User: The target is an Activator of HSP90 ATPase 1 family protein from Streptomyces.

Target sequence: MPVGLTQDAGWEIGVSKTLPLPVAVVWDFLMSPEGLSLWLGPGAALPAEGDAALRSLRPRDRVRLSYGETVLQVAVSPAGDGRTVLRFHQEHMESAEERERQRAHWKGVMATIVRRVGE

Starting minibinder sequence: MYEVFKRERRTYKGYDVRPIYSRYDDLDDDEPYYYVRFYYEKDGKKHDNLVFVDKISEAVNEVLKFL

In silico complex, binder last:
Amino acid sequence: MPVGLTQDAGWEIGVSKTLPLPVAVVWDFLMSPEGLSLWLGPGAALPAEGDAALRSLRPRDRVRLSYGETVLQVAVSPAGDGRTVLRFHQEHMESAEERERQRAHWKGVMATIVRRVGE
Amino acid sequence: MYEVFKRERRTYKGYDVRPIYSRYDDLDDDEPYYYVRFYYEKDGKKHDNLVFVDKISEAVNEVLKFL
Repeated sequence: MPVGLTQDAGWEIGVSKTLPLPVAVVWDFLMSPEGLSLWLGPGAALPAEGDAALRSLRPRDRVRLSYGETVLQVAVSPAGDGRTVLRFHQEHMESAEERERQRAHWKGVMATIVRRVGE
Repeated sequence: MYEVFKRERRTYKGYDVRPIYSRYDDLDDDEPYYYVRFYYEKDGKKHDNLVFVDKISEAVNEVLKFL
């Protein structure tokens, strides 16, 4: 089975980085208007509570949402010494080509987040 | 994805849960990670979720937090 292809969830990709900031700080940035604009697009907001597109939300832990025809999960977890692992995981992509485009996209988003939180 | 893929059907908190255990290893990540994709039905509706774990032994506890 090709790298990134699943039996049940289409093509998937994950991008992660360990950030030198506490979980609450990273999460609150991700949920801020600036943060949401970076990873969901300009002017974006999470789906409202009760909307089926908001599949799971645990504040300061993870959010899982419908992302077009795909599924996106953003998660934070403690990495020790006041650090945080930030993960973007996308699944149900329809092709290897889409997977590679989304891999590049999430790497770019991650790089921007890393730069912004380090300022 | 190279790790042995496990599927099982379990009852947790009265729900019929079907976890799928995987290791995801991509050379561009800081480190490989494990995740558990799981499916269950509640009130006639199908649900799915995914939790990240550092060790497979943590998987059940992380799944239970969503149930």

All structures and binding outcomes here are computed predictions, not experimental measurements.

What happens when the binder takes Glu31→Tyr, Tyr35→Lys and Asp48→Trp?

Expert: Predicted affinity is lower, and the variant cannot be placed reliably on the target. In the parent, loop residue Glu31 only grazes target Ser16. On the strands, Tyr35 hydrogen-bonds to target Glu12, and Asp48 forms salt bridges with target Arg55 and Arg64. Losing those pairings may matter, but the mutations are not separated. The starting design stays the parent.

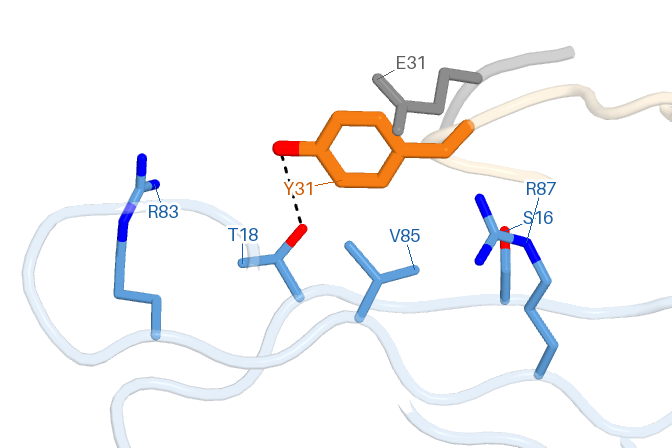
Glu31→Tyr near target Ser16, Thr18 and Arg87, with the old side chain gray, the new one orange and target residues blue. Throughout, dashed lines are the polar contacts of just the one model drawn; the text goes by what most predictions agree on, which may be fewer bonds.

User: What about Asp29→Glu, Glu31→Leu and Tyr33→His?

Expert: Predicted affinity is about the same, so the parent stays. In the loop, Glu29 gains a salt bridge with target Lys17, while Leu31 makes no lasting contact. On strand 4, His33 loses the tyrosine's contacts with target Arg87 and His89, although binder Tyr24 picks up His89. These changes may offset one another.

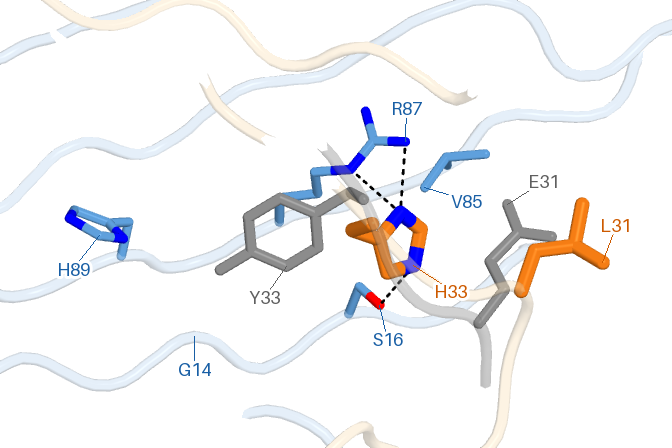
Tyr33→His and Glu31→Leu, with target Ser16, Arg87 and His89.

User: And Asp29→Glu alone?

Expert: Again, predicted affinity is essentially unchanged, and the mutation is not kept. Either acid merely brushes target Ser16, so the extra length does not by itself secure a bridge to target Lys17.

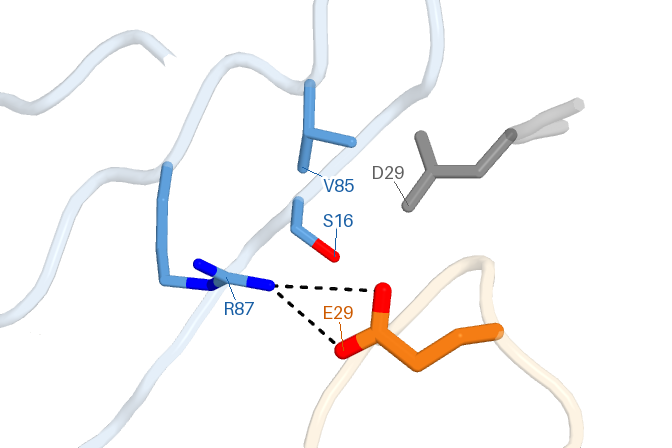
Asp29→Glu near target Ser16, with the old binder laid onto the new pose.

User: How does Arg37→Lys on strand 4 fare?

Expert: There is no clear predicted gain or loss, and arginine stays. Lysine keeps the salt bridge to target Glu91 but loses target Glu12 and Ala9. The binder shifts, and its Asp28 pairs with target Lys17, which may compensate.

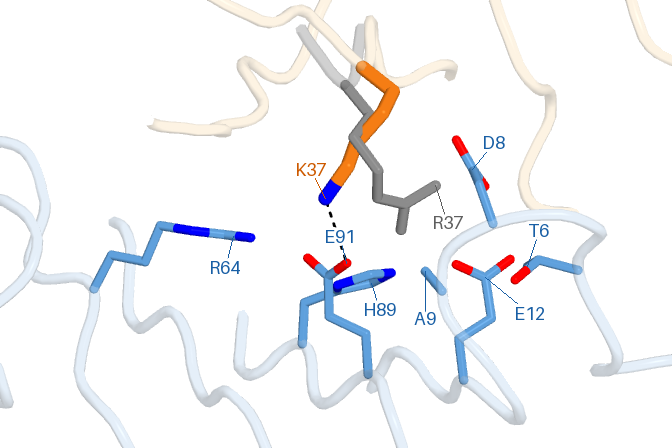
Arg37→Lys among target Ala9, Glu12, Arg64 and Glu91.

User: What does Leu50→Arg on strand 5 do?

Expert: It brings a predicted loss, with no dependable binding arrangement. The parent's Leu50 rests against target Gln73 and hydrogen-bonds to it through the backbone. A long, charged side chain probably fits poorly there, especially with target Arg64 nearby.

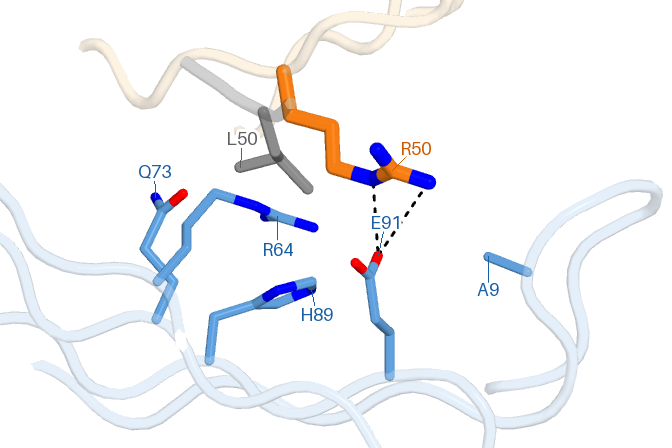
Leu50→Arg, with target Arg64, Gln73, His89 and Glu91.

User: And Ile20→Phe on strand 3?

Expert: Predicted affinity is higher, and this variant becomes the parent. Isoleucine skims target Asp8, and phenylalanine only skims Gln7 and Asp8, so local contacts explain little. Elsewhere, binder Tyr2 and Glu31 gain hydrogen bonds to the target backbone at Gly4 and Thr18, while binder Asp48 loses its bridge to target Arg55. The ring may subtly change how the binder sits.

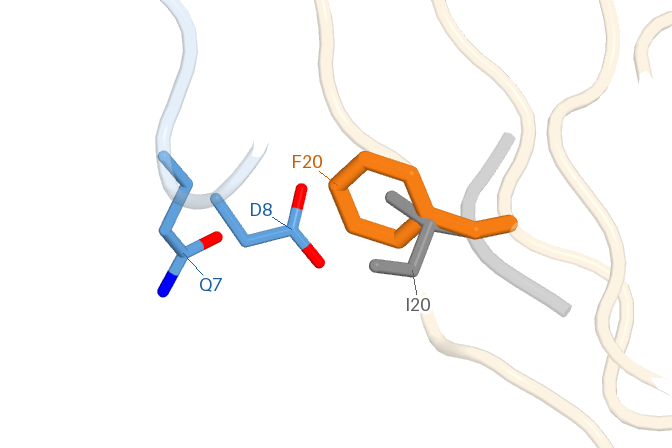
Ile20→Phe beside target Gln7 and Asp8.

User: What comes of Asp26→Glu, Asp29→Val, Asp30→Glu and Tyr35→Val?

Expert: They give a predicted gain, and all are carried forward. In the loop, Glu30 keeps the salt bridge to target Lys17 and adds packing and hydrogen bonds with target Thr18, which binder Glu31 gives up. Glu26 bridges to target Arg99 but no longer Arg103, and Val29 lightly touches target Gly14 to Ser16. Val35 keeps contact with target His89 but loses Glu12. The longer reach of Glu30 is a plausible contributor, though no variant isolates it.

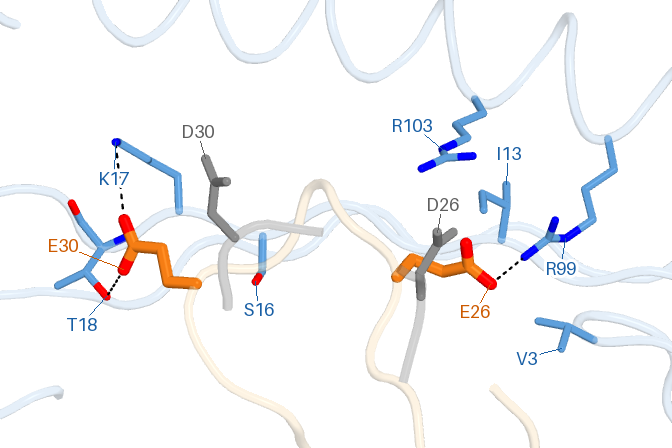
Asp30→Glu and Asp26→Glu, with target Lys17, Thr18, Arg99 and Arg103.

User: How about Leu27→Met, Asp28→Glu and Leu50→Phe?

Expert: Predicted affinity is far lower, and no convincing complex emerges. In the parent's loop, Leu27 hardly meets the target, while Asp28 pairs with target Arg103 and Lys107. Leu50 nestles against target Gln73, His89 and Glu91. An aromatic ring may crowd that site, as arginine may have, but the loop mutations could also contribute.

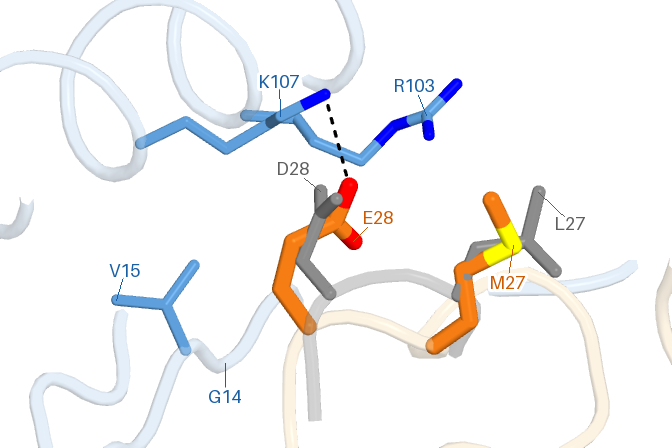
Asp28→Glu and Leu27→Met near target Val15, Arg103 and Lys107.

User: What about Tyr2→Phe, Ser22→Leu, Asn49→Ser and Val51→Met?

Expert: The predicted loss is large, and the binder's placement is uncertain. In the parent, Ser22 on strand 3 hydrogen-bonds to target Glu12, and Asn49 on strand 5 to target Ser56 and Gln73. Leucine has no hydroxyl, and serine is shorter than asparagine, so those bonds may suffer. Tyr2 lies against target Val3 and Val51 grazes target Arg62, and their share is unknown.

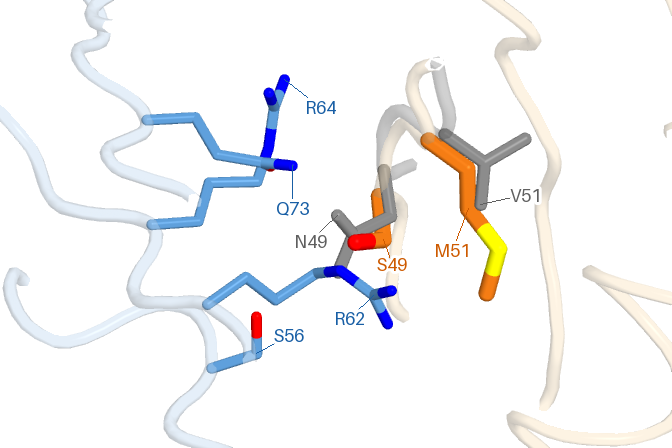
Asn49→Ser and Val51→Met, with target Ser56, Arg62, Arg64 and Gln73.

User: And Met1→Arg, Tyr2→Arg, Arg37→Lys and Phe52→Arg?

Expert: Predicted affinity is much lower, with no trustworthy pose. Lys37 was tolerated alone in an earlier parent, which points toward the new arginines. Phe52 on strand 5 normally sits against target Ala75, Arg87 and His89, where a positive charge could be repelled. The binder's N-terminal residues, near hydrophobic target Val3, also become charged.

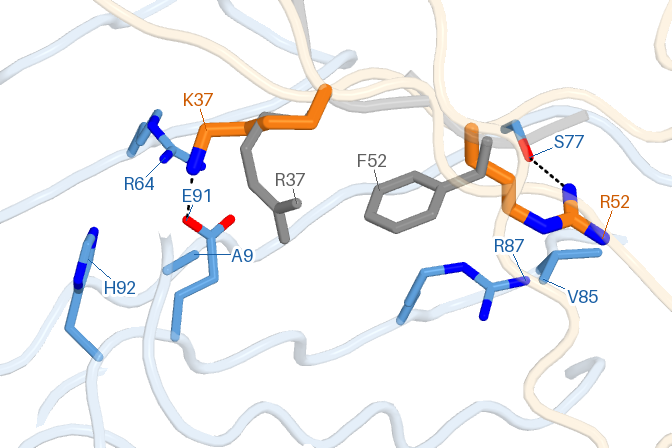
Arg37→Lys and Phe52→Arg, with target Arg64, Arg87 and Glu91.

User: What does Leu27→Pro do in the loop?

Expert: It lowers predicted affinity. Both residues make only glancing contact with target Arg103. Binder Val29 gains packing, but Val35 loses target His89, and binder Asp48 and Asn49 lose contacts with target Arg64. In this parent, proline's restricted backbone may shift the loop at the strands' expense.

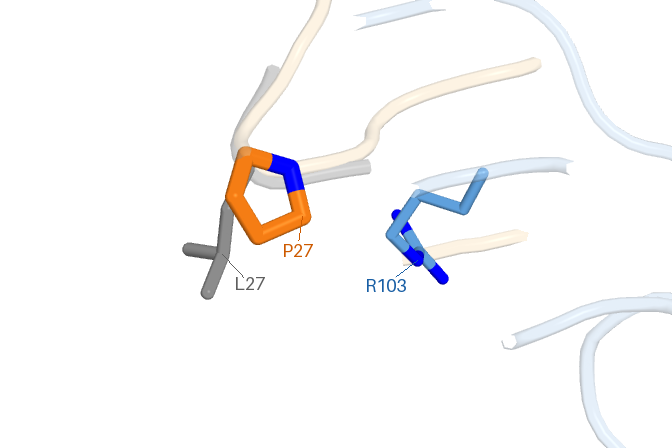
Leu27→Pro beside target Arg103.

User: How do Tyr39→His, Asn49→Gln and Val51→Ile fare?

Expert: These strand mutations produce a large predicted loss. His39 gives up a faint contact with target Asp8, Gln49 keeps target Ser56 but loses Gln73 and Arg64, and Ile51 settles against target Arg62. The binder moves, losing the packing of Tyr24 against target Ile13 and Gly14 and the bridge from Glu26 to target Arg99. That rearrangement may be the cost.

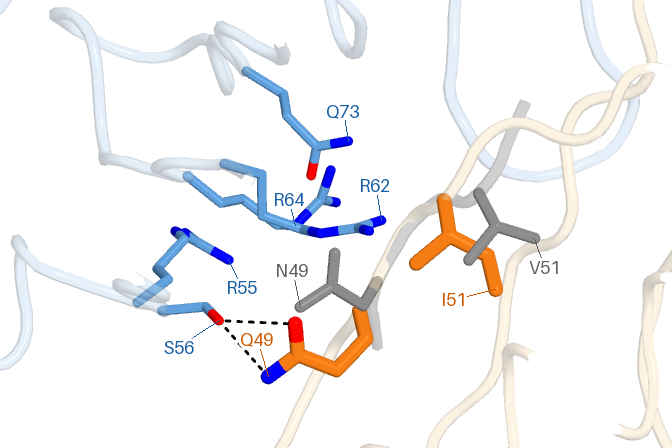
Asn49→Gln and Val51→Ile near target Ser56, Arg62 and Gln73.

User: What about Val35→Ile, Asp48→Ile, Asn49→Gln and Phe52→Met?

Expert: Predicted affinity falls far below the parent's, and the new contacts cannot be read with confidence. Ile48 cannot form the aspartate's salt bridge with target Arg64, and Met52 lacks the flat ring that lay against target Ala75, Arg87 and His89. Either could hurt, as could extra bulk at binder positions 35 and 49.

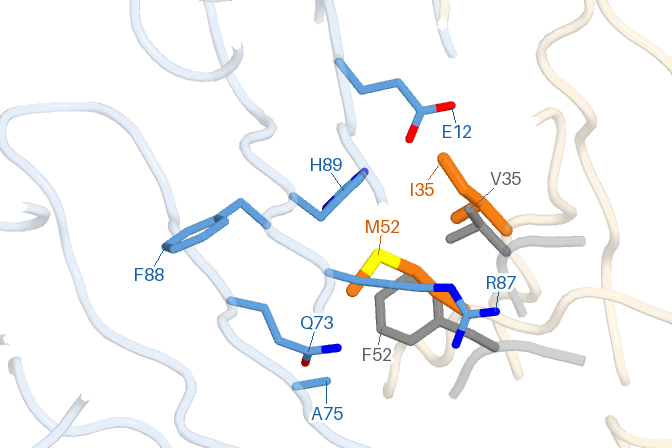
Phe52→Met and Val35→Ile, with target Ala75, Arg87 and His89.

User: And Arg37→Gly, Asn49→Thr and Val51→Thr?

Expert: This is a large predicted loss, without a well-defined complex. Glycine removes the salt bridges from Arg37 to target Glu12 and Glu91 and may loosen strand 4. The threonines also alter the strand facing target Ser56, Arg62 and Gln73, so the cause remains open.

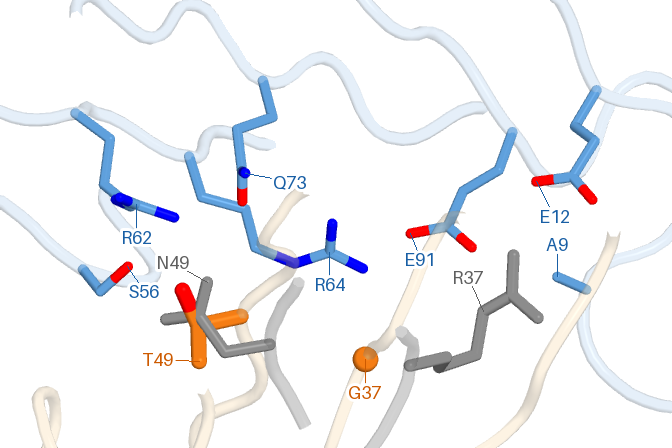
Asn49→Thr and Arg37→Gly, with target Glu12, Ser56, Gln73 and Glu91.

User: What happens with Tyr2→Phe, Arg37→Leu and Asp48→Asn?

Expert: Predicted affinity is far lower, and the binder finds no reliable position. Leu37 and Asn48 remove the charges that paired with target Glu12, Glu91 and Arg64, while Phe2 drops a hydroxyl near target Val3. The result suggests that this charged patch needs complementary partners, without singling out a mutation.

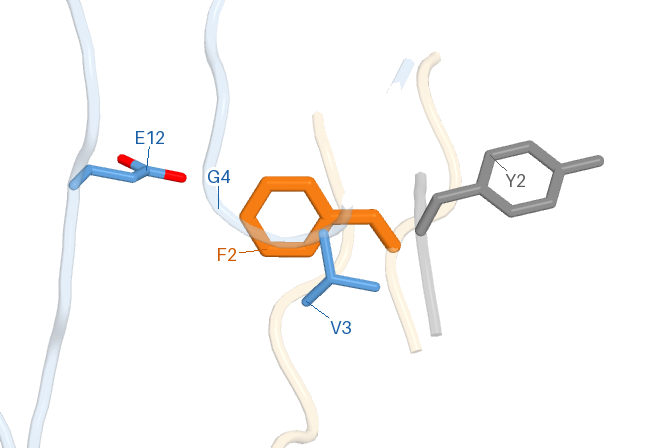
Tyr2→Phe near target Val3, Gly4 and Glu12.

User: How about Tyr24→Leu, Glu31→Lys and Asn49→Gln?

Expert: The predicted gain is large, making this variant the parent. On strand 3, Leu24 gives up the tyrosine's hold on target Ile13 and Gly14 and touches the target only lightly. Lys31 brushes target Ser16, and Gln49 retains only the bond to target Ser56. Elsewhere, binder Tyr2 hydrogen-bonds to target Glu12, Phe20 presses against target Asp8, and the Leu27 backbone bonds to target Arg103.

The mutated residues' own contacts do not explain the result, so the binder may simply seat better. Gln49 also appeared in two variants with large predicted losses and cannot be assumed helpful alone.

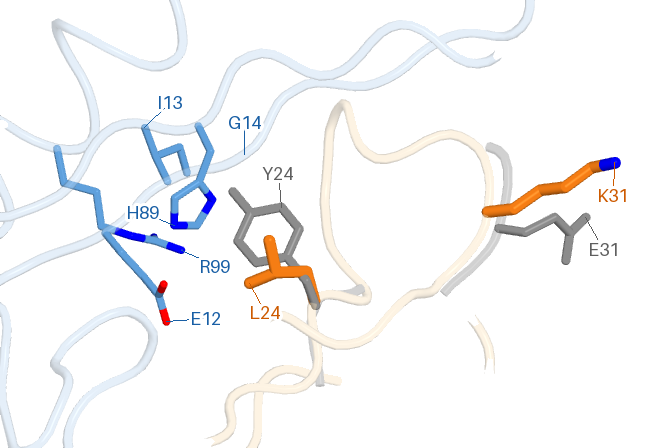
Tyr24→Leu and Glu31→Lys, with target Glu12, Ile13, Gly14 and His89.

User: What does Phe20→Leu do?

Expert: Predicted affinity is lower. Leucine still lies against target Gln7 and Asp8, but binder Arg37 loses its salt bridge to target Asp8 and its packing against Glu91. Phenylalanine is thus favored over both isoleucine and leucine, perhaps because its ring helps position neighboring residues.

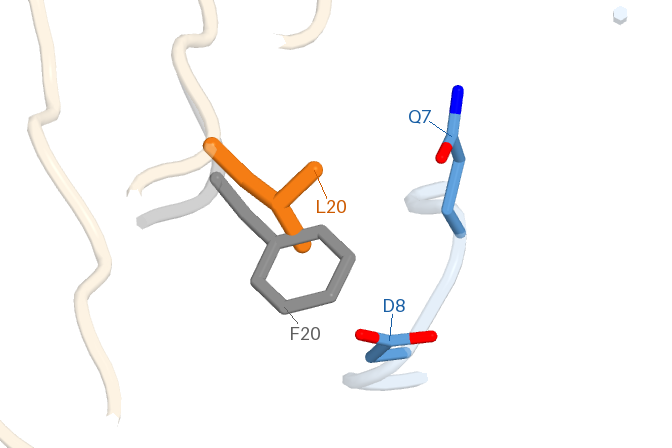
Phe20→Leu beside target Gln7 and Asp8.

User: And Phe20→Leu together with Asp28→Ala, Glu30→Asp and Tyr33→Leu?

Expert: Here the predicted loss is large, with no credible pose. Leu20 is already unfavorable alone. In addition, Ala28 cannot bridge to target Lys107, the shorter Asp30 may not reach target Thr18, and Leu33 removes the ring lying against target Arg87. Their separate costs are unknown.

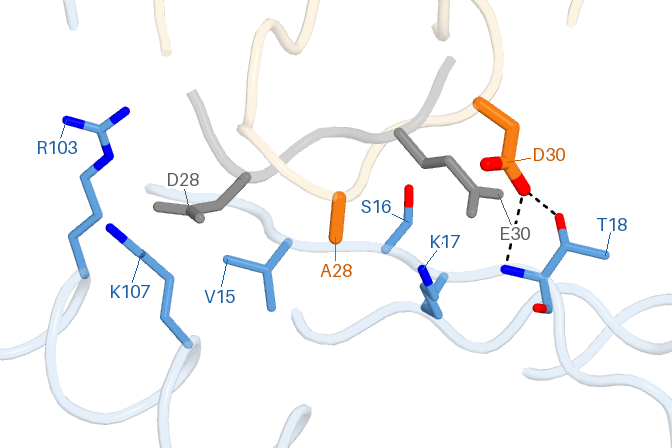
Glu30→Asp and Asp28→Ala near target Ser16, Lys17, Thr18 and Lys107.

User: What about Leu27→Pro, Asp28→Gly and Leu64→Lys?

Expert: Predicted affinity is roughly level, and the parent stays. Pro27 keeps the packing and backbone bond with target Arg103. Gly28 loses the salt bridge to target Lys107 but preserves the backbone pairing with target Ser16. Helix position 64 makes no persistent contact either way. Backbone bonds may matter more than side chains in this stretch, and proline's earlier cost seems to depend on its surroundings.

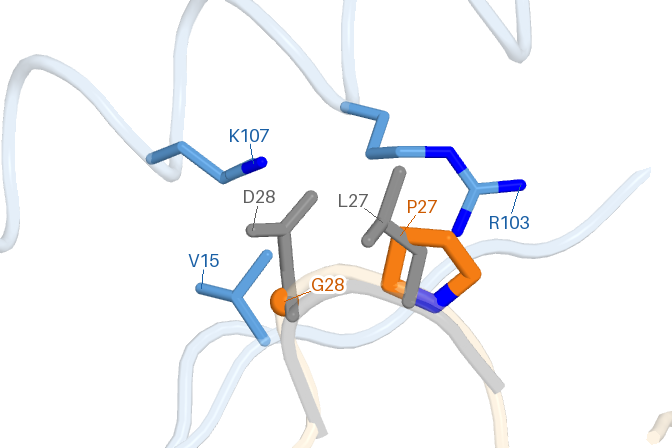
Asp28→Gly and Leu27→Pro, with target Val15, Arg103 and Lys107.

User: Which design is best overall, and what does this target want from a binder?

Expert: The best carries Ile20→Phe, Tyr24→Leu, Asp26→Glu, Asp29→Val, Asp30→Glu, Glu31→Lys, Tyr35→Val and Asn49→Gln. Its predicted affinity is far higher than the starting design's, and its interface is confidently modelled.

Final sequence: MYEVFKRERRTYKGYDVRPFYSRLDELDVEKPYYVVRFYYEKDGKKHDQLVFVDKISEAVNEVLKFL

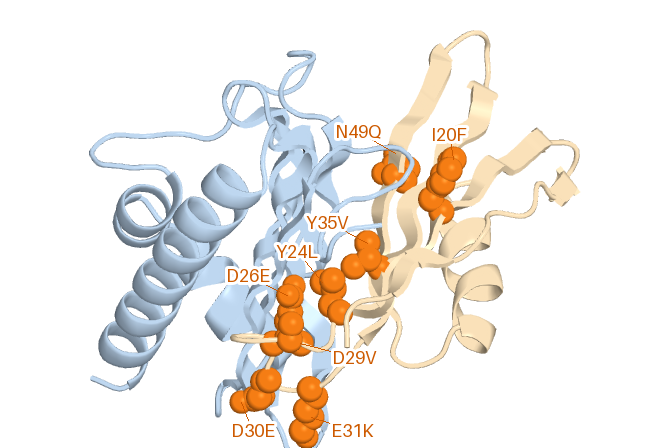
The final complex, with the target pale blue, the binder pale orange and side chains that differ from the start as orange spheres.

The predictions favor a hydrophobic center, with binder Tyr33, Val35, Leu50 and Phe52 covering target Gln73, Ala75, Arg87 and His89. They also favor phenylalanine at binder position 20, beside target Gln7 and Asp8. Single mutations directly support Phe20 and Leu50, while most other preferences are inferred from contacts and combined mutations.

Around that center, they favor matched charges: a base at binder position 37 for target Glu91 and nearby acids, Asp48 for target Arg55 and Arg64, and an acid at binder position 26 for target Arg99 and Arg103. The favored loop pairs its backbone at positions 28 and 30 with target Ser16, and its Glu30 reaches target Thr18. Binder Tyr2 and Ser22 offer hydrogen bonds to target Glu12. Leu24, Lys31 and Gln49 are supported only as a set.

The predictions disfavor arginine at binder position 50 and isoleucine or leucine at 20. Less directly, they argue against neutralizing Arg37 or Asp48, enlarging Leu50 and replacing the ring of Phe52.